A leucine projecting from a loop marked the centre of the site on the target, a ferrous iron transporter FeoA-like domain-containing protein from Verrucomicrobiae. The binder was an antibody Fv, numbered here sequentially along each chain. Every structure and binding outcome described was predicted by computation, and none was measured.

Target sequence: MSDHKSLGQLAVGESAILDEMALPEAASMRLQEMGLLPGASIRLVRRAPLGCPMEFEVAGSRLAIRVSDASNIFVQ

Starting design: VH: QVQLVQSGAEVKKPGASVKVSCKASGYISTDSYFHWVRQAPGQGLEWMGEINPNNGETNYNEKFNTRVTMTRDTSTSTVYMELSSLRSEDTAVYYCVLDHQVGGGPFVLYWGQGTTVTVSS VL: DIQLTQSPSFLSASVGDRVTITCSASTSVNYLEWYQQKPGKAPKLLIYTTDTLDSGVPSRFSGSGSGTEFTLTISSLQPEDFATYYCHQASSSPSTFGQGTKLEIK

A model of the two together, with the target as the first chain:
Amino acid sequence: MSDHKSLGQLAVGESAILDEMALPEAASMRLQEMGLLPGASIRLVRRAPLGCPMEFEVAGSRLAIRVSDASNIFVQ
Amino acid sequence: QVQLVQSGAEVKKPGASVKVSCKASGYISTDSYFHWVRQAPGQGLEWMGEINPNNGETNYNEKFNTRVTMTRDTSTSTVYMELSSLRSEDTAVYYCVLDHQVGGGPFVLYWGQGTTVTVSS
Amino acid sequence: DIQLTQSPSFLSASVGDRVTITCSASTSVNYLEWYQQKPGKAPKLLIYTTDTLDSGVPSRFSGSGSGTEFTLTISSLQPEDFATYYCHQASSSPSTFGQGTKLEIK
């Protein structure tokens, strides 16, 4: 069993390659439509105090994701 | 600049519910989140949960999950925290906190003035 | 839940002193925040993402650390710095605060 790192564990400025999501279907589909697909490169740009949201860059666009969702989005 | 104004102090009996409001004066971006944080007298800070004021999605501290409900009214830029089945240990100052980002800039925290809730037996 | 334990719980110091407050996490966290609170007032953010000063915070404040051990340092204590200080993590939900460190004038 490998340790599976999530988006919630990225440091500010760190990039990673998206692997899979463990989210409800509607949330997963919405994020995939915004570019969060397996193999996509994603970078943590900024983190709000108190934790939410986390602001990511994917495919040249900015995307805000709450920490509880980011913890269920995994990277390679 | 955003200013957060919370509803006034409340005195409740054990078993009752309390609903605290937090109204934002000023513009609130779509990337903002509200948090509720409480502080019992002479004690530290406790995070209760968060709400996205634009879509209403919530995430609660599991300690409160069966007793807390957070809601919002988009037309008035107001969020609410309701805590039910009150106990004496729920006596605290309740703060709303806004994590606000304007124009892709840094996040700025705004704190409400706090609402004292006293639960007396 | 990640438990944060601050050390010391109480600290007495003089103006001009260098002060260090530590925060230990029960498991590894990616970053830590520090808040200052004065009596009767809401907390004020000092440091986020471990070592980044919030806007308007004096440069005498600094943060450092990683993993489970983090520090807040005040390089030369000023009269307005007497307050209670809290560490905070949101790497894992629920976010949690340390129990606080009360910094008093000696």

The leucine, L50, belonged to a target loop running from A48 to P53, flanked by R46, R47 and E55. Target residues G8 to V12 and R62 to S68 bordered the site.

## Heavy F107→Y

Heavy F107, in CDR-H3, lay against target R46, R47, A48, P49 and P53. With tyrosine installed, the Fv proved a superior binder in the prediction and became the current lead. The ring still met R46, A48 and P53, but no new contact explained the gain.

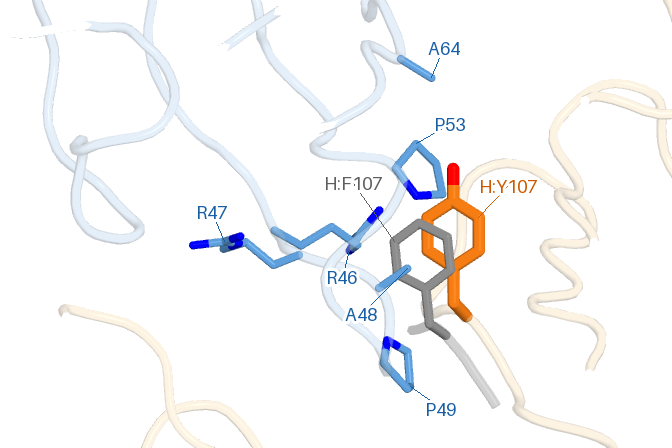
Heavy F107→Y beside target R46 to P49 and P53, with the old side chain gray, the new one orange and target residues blue. The close-ups each come from a single predicted structure, whose polar contacts are dashed; the text goes by what most predictions agree on, which may be fewer bonds.

## Heavy H35→Y/Y107→I

Heavy H35, in CDR-H1, touched target L50 and hydrogen-bonded to the C52 backbone, while heavy Y107 met R46, A48 and P53. Predicted binding strength for this variant was far lower than for the current lead. No reliable pose emerged. Crowding beside L50 or loss of the flat ring at 107 could have been responsible.

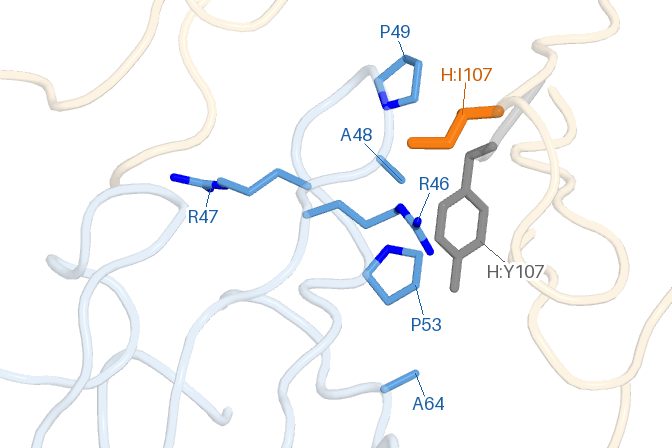
Heavy Y107→I laid onto the earlier pose, near target R46 to P49 and P53.

## Heavy L109→I/light S93→D

Heavy L109, in CDR-H3, rested on target P49 and L50, and light S93, in CDR-L3, on S68. The sequence containing both swaps was predicted to bind more loosely. Its placement was uncertain, leaving open whether the altered branching or the added charge was at fault.

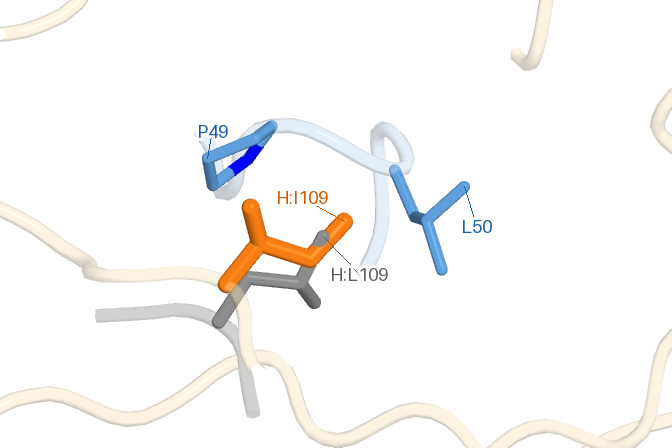
Heavy L109→I beside target P49 and L50.

## Heavy V97→Y/Y107→T

Heavy V97, at the base of CDR-H3, contacted target L50, and heavy Y107 covered R46, A48 and P53. When these swaps were modelled, the complex was greatly destabilized. It had no dependable pose. This variant again combined added bulk near L50 with removal of the ring at 107, so the two explanations remained entangled.

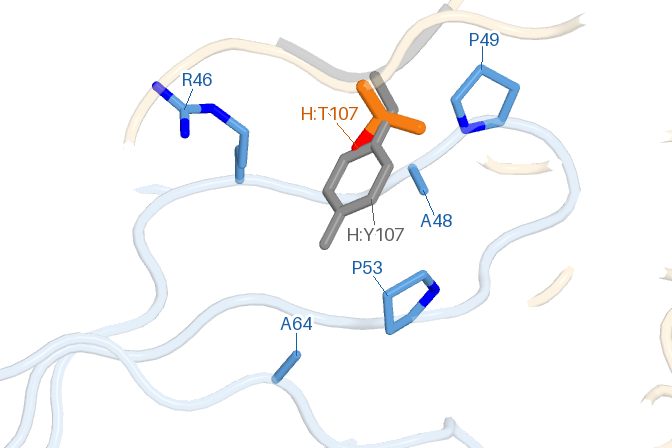
Heavy Y107→T laid onto the earlier pose, near target R46, A48, P49 and P53.

## Light S95→R

Light S95, in CDR-L3, only grazed target L50. With arginine there, the variant was expected roughly to match the current lead and was not kept. Arginine hydrogen-bonded to the L50 backbone, a gain perhaps offset by the cost of immobilizing a long, charged side chain.

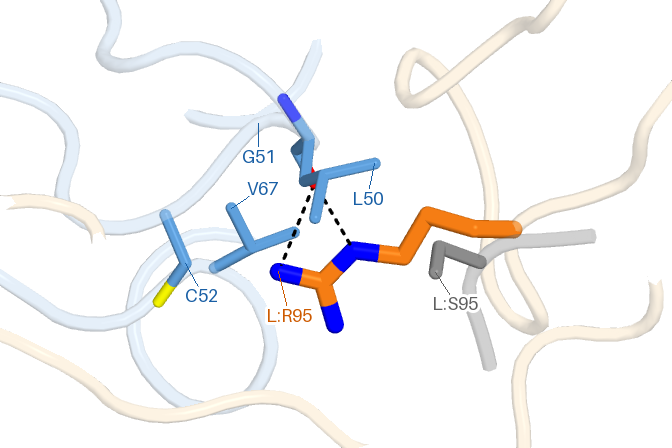
Light S95→R near target L50, G51, C52 and V67.

## Heavy D99→N/Q101→P

In CDR-H3, heavy D99 lay against target A48 and P49, and heavy Q101 hydrogen-bonded to E55. With both swaps installed, the Fv proved an approximately equivalent binder in the model, and the current lead stayed. Asparagine touched P49 and bonded to the P49 and C52 backbones, whereas proline made no lasting contact. The new bonds may have compensated for losing the one to E55.

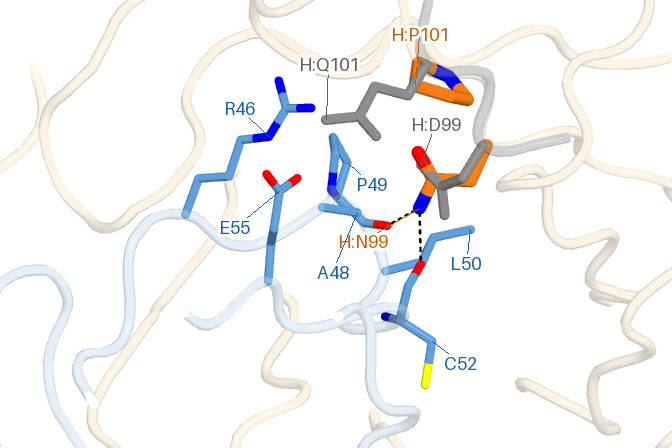
Heavy D99→N/Q101→P near target A48 to L50, C52 and E55.

## Heavy D99→E/light A90→V

Heavy D99 met target A48 and P49, while light A90, in CDR-L3, touched G51 and bonded through its backbone to R47. Computed binding strength for this variant fell below that of the current lead. Glutamate retained only A48, and valine added contact with L50. Light Y31 gained target L10, A11 and L44, but heavy E57 lost a salt bridge to R30 and heavy T58 a bond to R66. Larger side chains at the central loop may have nudged the Fv aside.

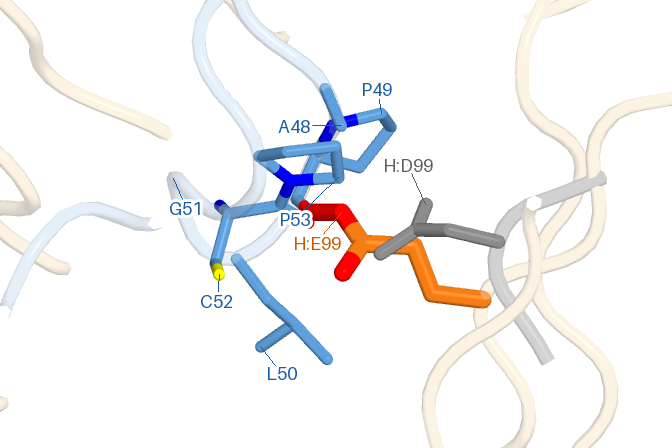
Heavy D99→E beside the target loop from A48 to P53.

## Light Y31→E/H88→Q

Light Y31, in CDR-L1, leaned on target R47 and bonded to the A48 backbone, and light H88, in CDR-L3, touched L50. The sequence containing both swaps was predicted to bind more tightly and became the current lead. Glutamate met A11 and V12 and bonded to the V12 backbone, while glutamine bonded to the P49 backbone. Light N30, light T49 and heavy D31 gained target A11, V12 and A64, respectively.

Polar groups pairing with exposed backbone plausibly helped, though neither swap could be credited alone. The links to R30 and R66 lost in the preceding variant disappeared here too, suggesting that they were dispensable.

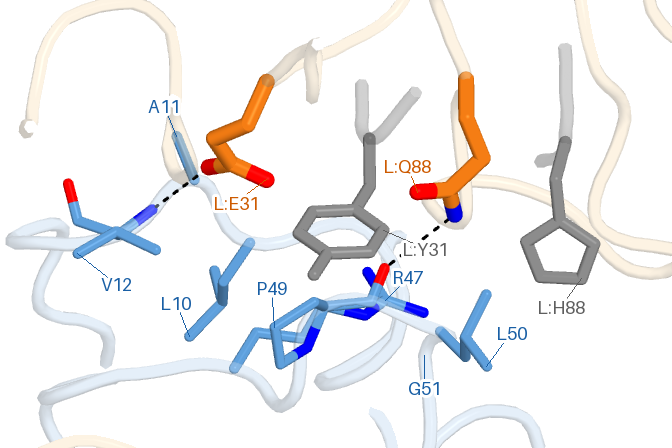
Light Y31→E/H88→Q near target L10 to V12, R47, P49 and L50.

## Heavy E57→Y/light S91→Y

Heavy E57, in CDR-H2, formed a salt bridge with target R66, and light S91, in CDR-L3, brushed G8 and R47. When the two tyrosines were modelled, the complex was stabilized, and both were carried forward. Heavy Y57 lay along R66 and hydrogen-bonded to S68, while light Y91 rested on Q9. Broader coverage of the site's edges apparently outweighed the lost salt bridge, although each ring's share was unknown.

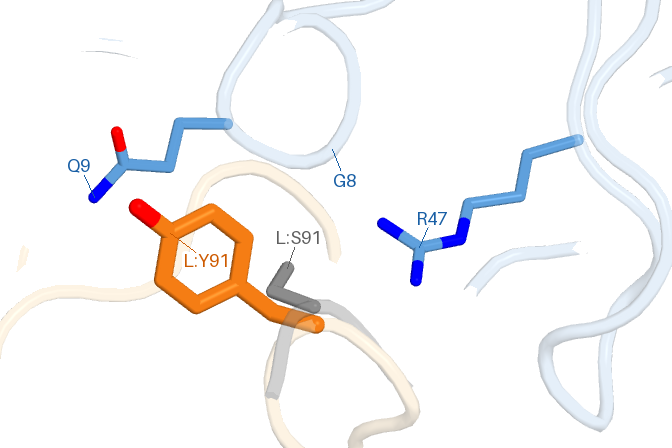
Light S91→Y near target G8, Q9 and R47.

## Heavy G104→Y/Y107→F

Heavy G104, in CDR-H3, bonded through its backbone to target R46, and heavy Y107 now spanned R46 to P49 and P53. The current lead was expected to remain by far the better binder. The variant could not be placed with confidence. Replacing glycine, which restricts a loop's shape, seemed more disruptive than removing a hydroxyl, but this pair could not establish that.

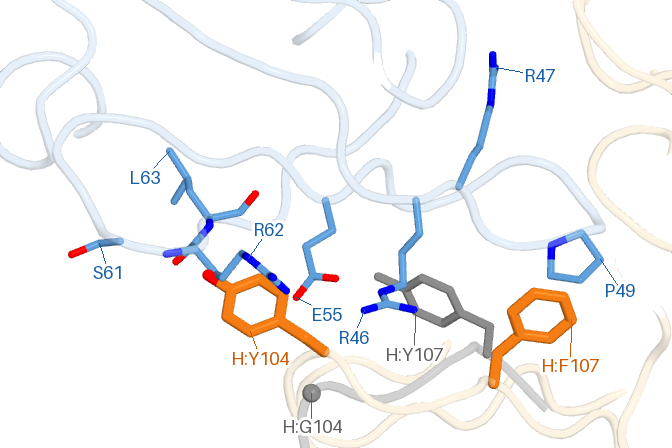
Heavy G104→Y/Y107→F laid onto the earlier pose, near target R46, R47, P49, E55 and R62.

## Light S95→I

Light S95 still made only glancing contact with target L50. With isoleucine installed, the Fv proved an inferior binder in the prediction. Isoleucine did settle against L50, so added nonpolar contact was not enough. Its branched side chain may have fitted less easily than small serine or flexible, polar arginine.

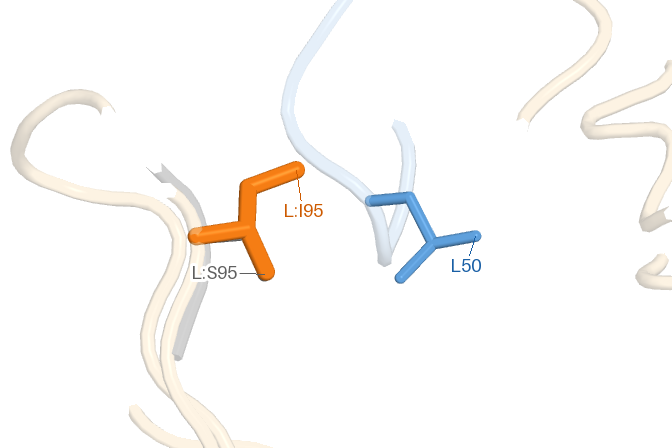
Light S95→I beside target L50.

## Heavy G104→Y/light S95→R

Heavy G104 supplied its backbone bond to target R46, and light S95 skimmed L50. Predicted binding strength for this variant was far below that of the current lead. Tyrosine kept the R46 bond and reached R62, arginine touched L50 and bonded to its backbone, and light E31 lost its packing against V12. These contacts hardly explained so large a drop, but arginine's earlier neutrality pointed toward the tyrosine.

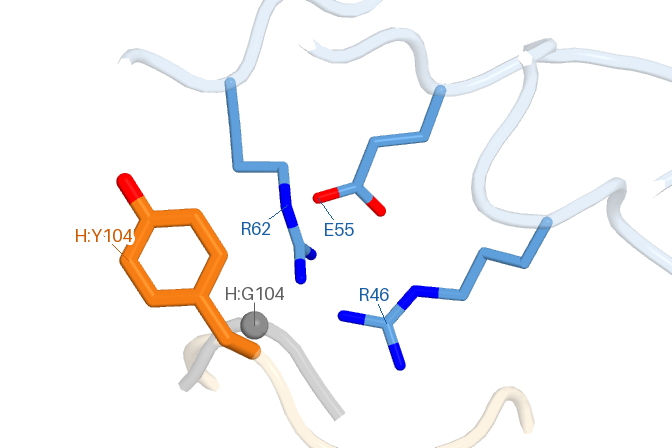
Heavy G104→Y near target R46, E55 and R62.

## Heavy G104→Y

Here heavy G104, the backbone partner of target R46, was swapped alone. The resulting sequence was predicted to bind far more loosely. The pose shifted: tyrosine left R46 for R30, L31, M34 and I65, and formed a backbone bond with A64. Heavy Y33 lost P53, and heavy Y57 lost R66. This swap therefore sufficed for a large loss, probably because the loop needed glycine's small size or flexibility.

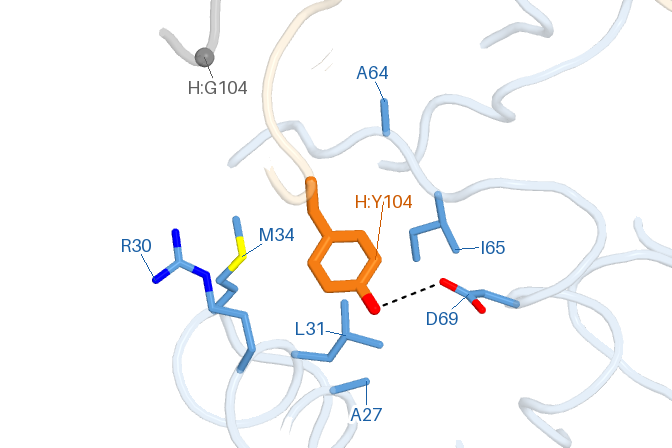
Heavy G104→Y with the old binder laid onto the new pose, near target R30, L31, M34, A64 and I65.

## Heavy G104→Y/light D51→S

Heavy G104 bonded to target R46, whereas light D51, in CDR-L2, had no persistent target contact. When both swaps were modelled, the complex was strongly destabilized. Serine made no lasting contact either. The Fv again moved, setting tyrosine against L31, M34, A64 and I65 and pulling heavy Y33 off C52 and P53. Removing the light-chain charge evidently offered no rescue.

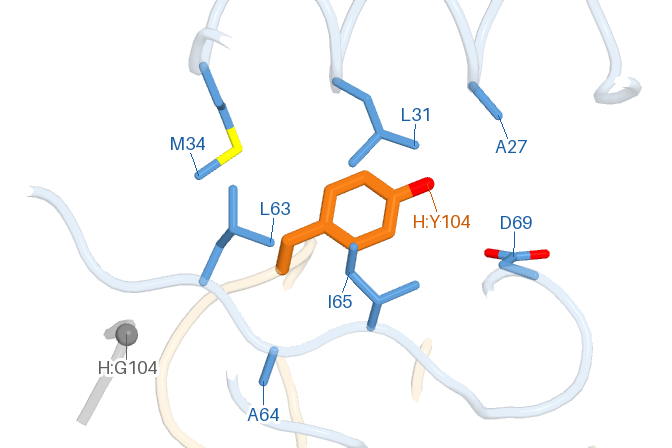
Heavy G104→Y with the old binder laid onto the new pose, near target L31, M34, A64 and I65.

## Heavy Y107→F

Heavy Y107 covered target R46 to P49 and P53. With phenylalanine restored, the variant was expected about to match the current lead, which kept its tyrosine. The contacts were unchanged, suggesting that the ring did the work and that the hydroxyl's early advantage depended on context.

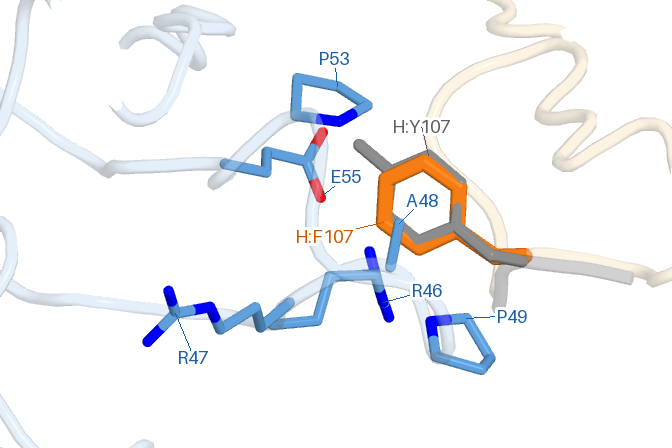
Heavy Y107→F beside target R46 to P49, P53 and E55.

## Heavy D31→Y

Heavy D31, in CDR-H1, touched target A64. With tyrosine installed, the Fv proved a poorer binder in the model. The larger residue still reached only A64, and the contacts did not explain the decline.

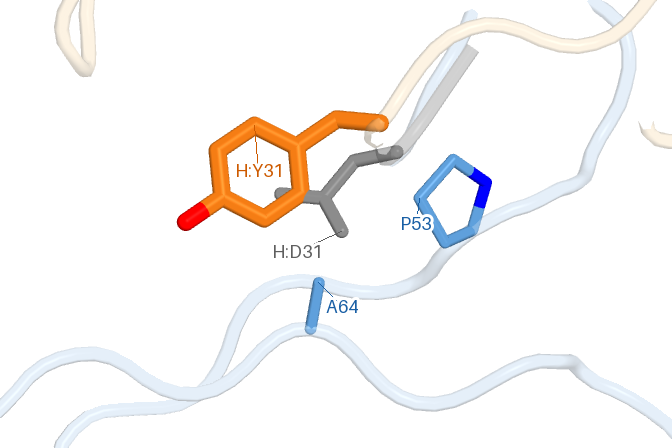
Heavy D31→Y near target P53 and A64.

## What the predictions favored

The best design carried heavy E57→Y/F107→Y and light Y31→E/H88→Q/S91→Y. It was predicted to bind far better than the start, with a confidently modelled interface.

Final design: VH: QVQLVQSGAEVKKPGASVKVSCKASGYISTDSYFHWVRQAPGQGLEWMGEINPNNGYTNYNEKFNTRVTMTRDTSTSTVYMELSSLRSEDTAVYYCVLDHQVGGGPYVLYWGQGTTVTVSS VL: DIQLTQSPSFLSASVGDRVTITCSASTSVNELEWYQQKPGKAPKLLIYTTDTLDSGVPSRFSGSGSGTEFTLTISSLQPEDFATYYCQQAYSSPSTFGQGTKLEIK

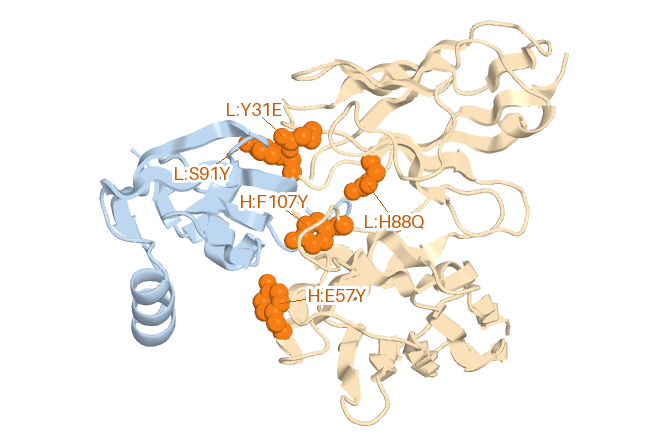
The whole final complex, with the target pale blue, the binder pale orange and side chains differing from the start as orange spheres.

The predictions favored a close fit around target P49 and L50, provided by heavy H35, V97 and L109 and light A90. Heavy 107 suited an aromatic ring spanning R46 to P53, and heavy 104 a glycine with its backbone bonded to R46. Polar side chains at light 31 and 88, introduced together, suited the backbone of V12 and P49. At the edges, tyrosines at heavy 57 and light 91 were jointly favored against R66, S68 and Q9.

The clearest thing to avoid was tyrosine at heavy 104, followed by isoleucine at light 95 and tyrosine at heavy 31. Extra bulk around the central loop and non-aromatic residues at heavy 107 also looked unfavorable, although the evidence at heavy 35, 97, 99 and 107 and light 90 came only from paired swaps.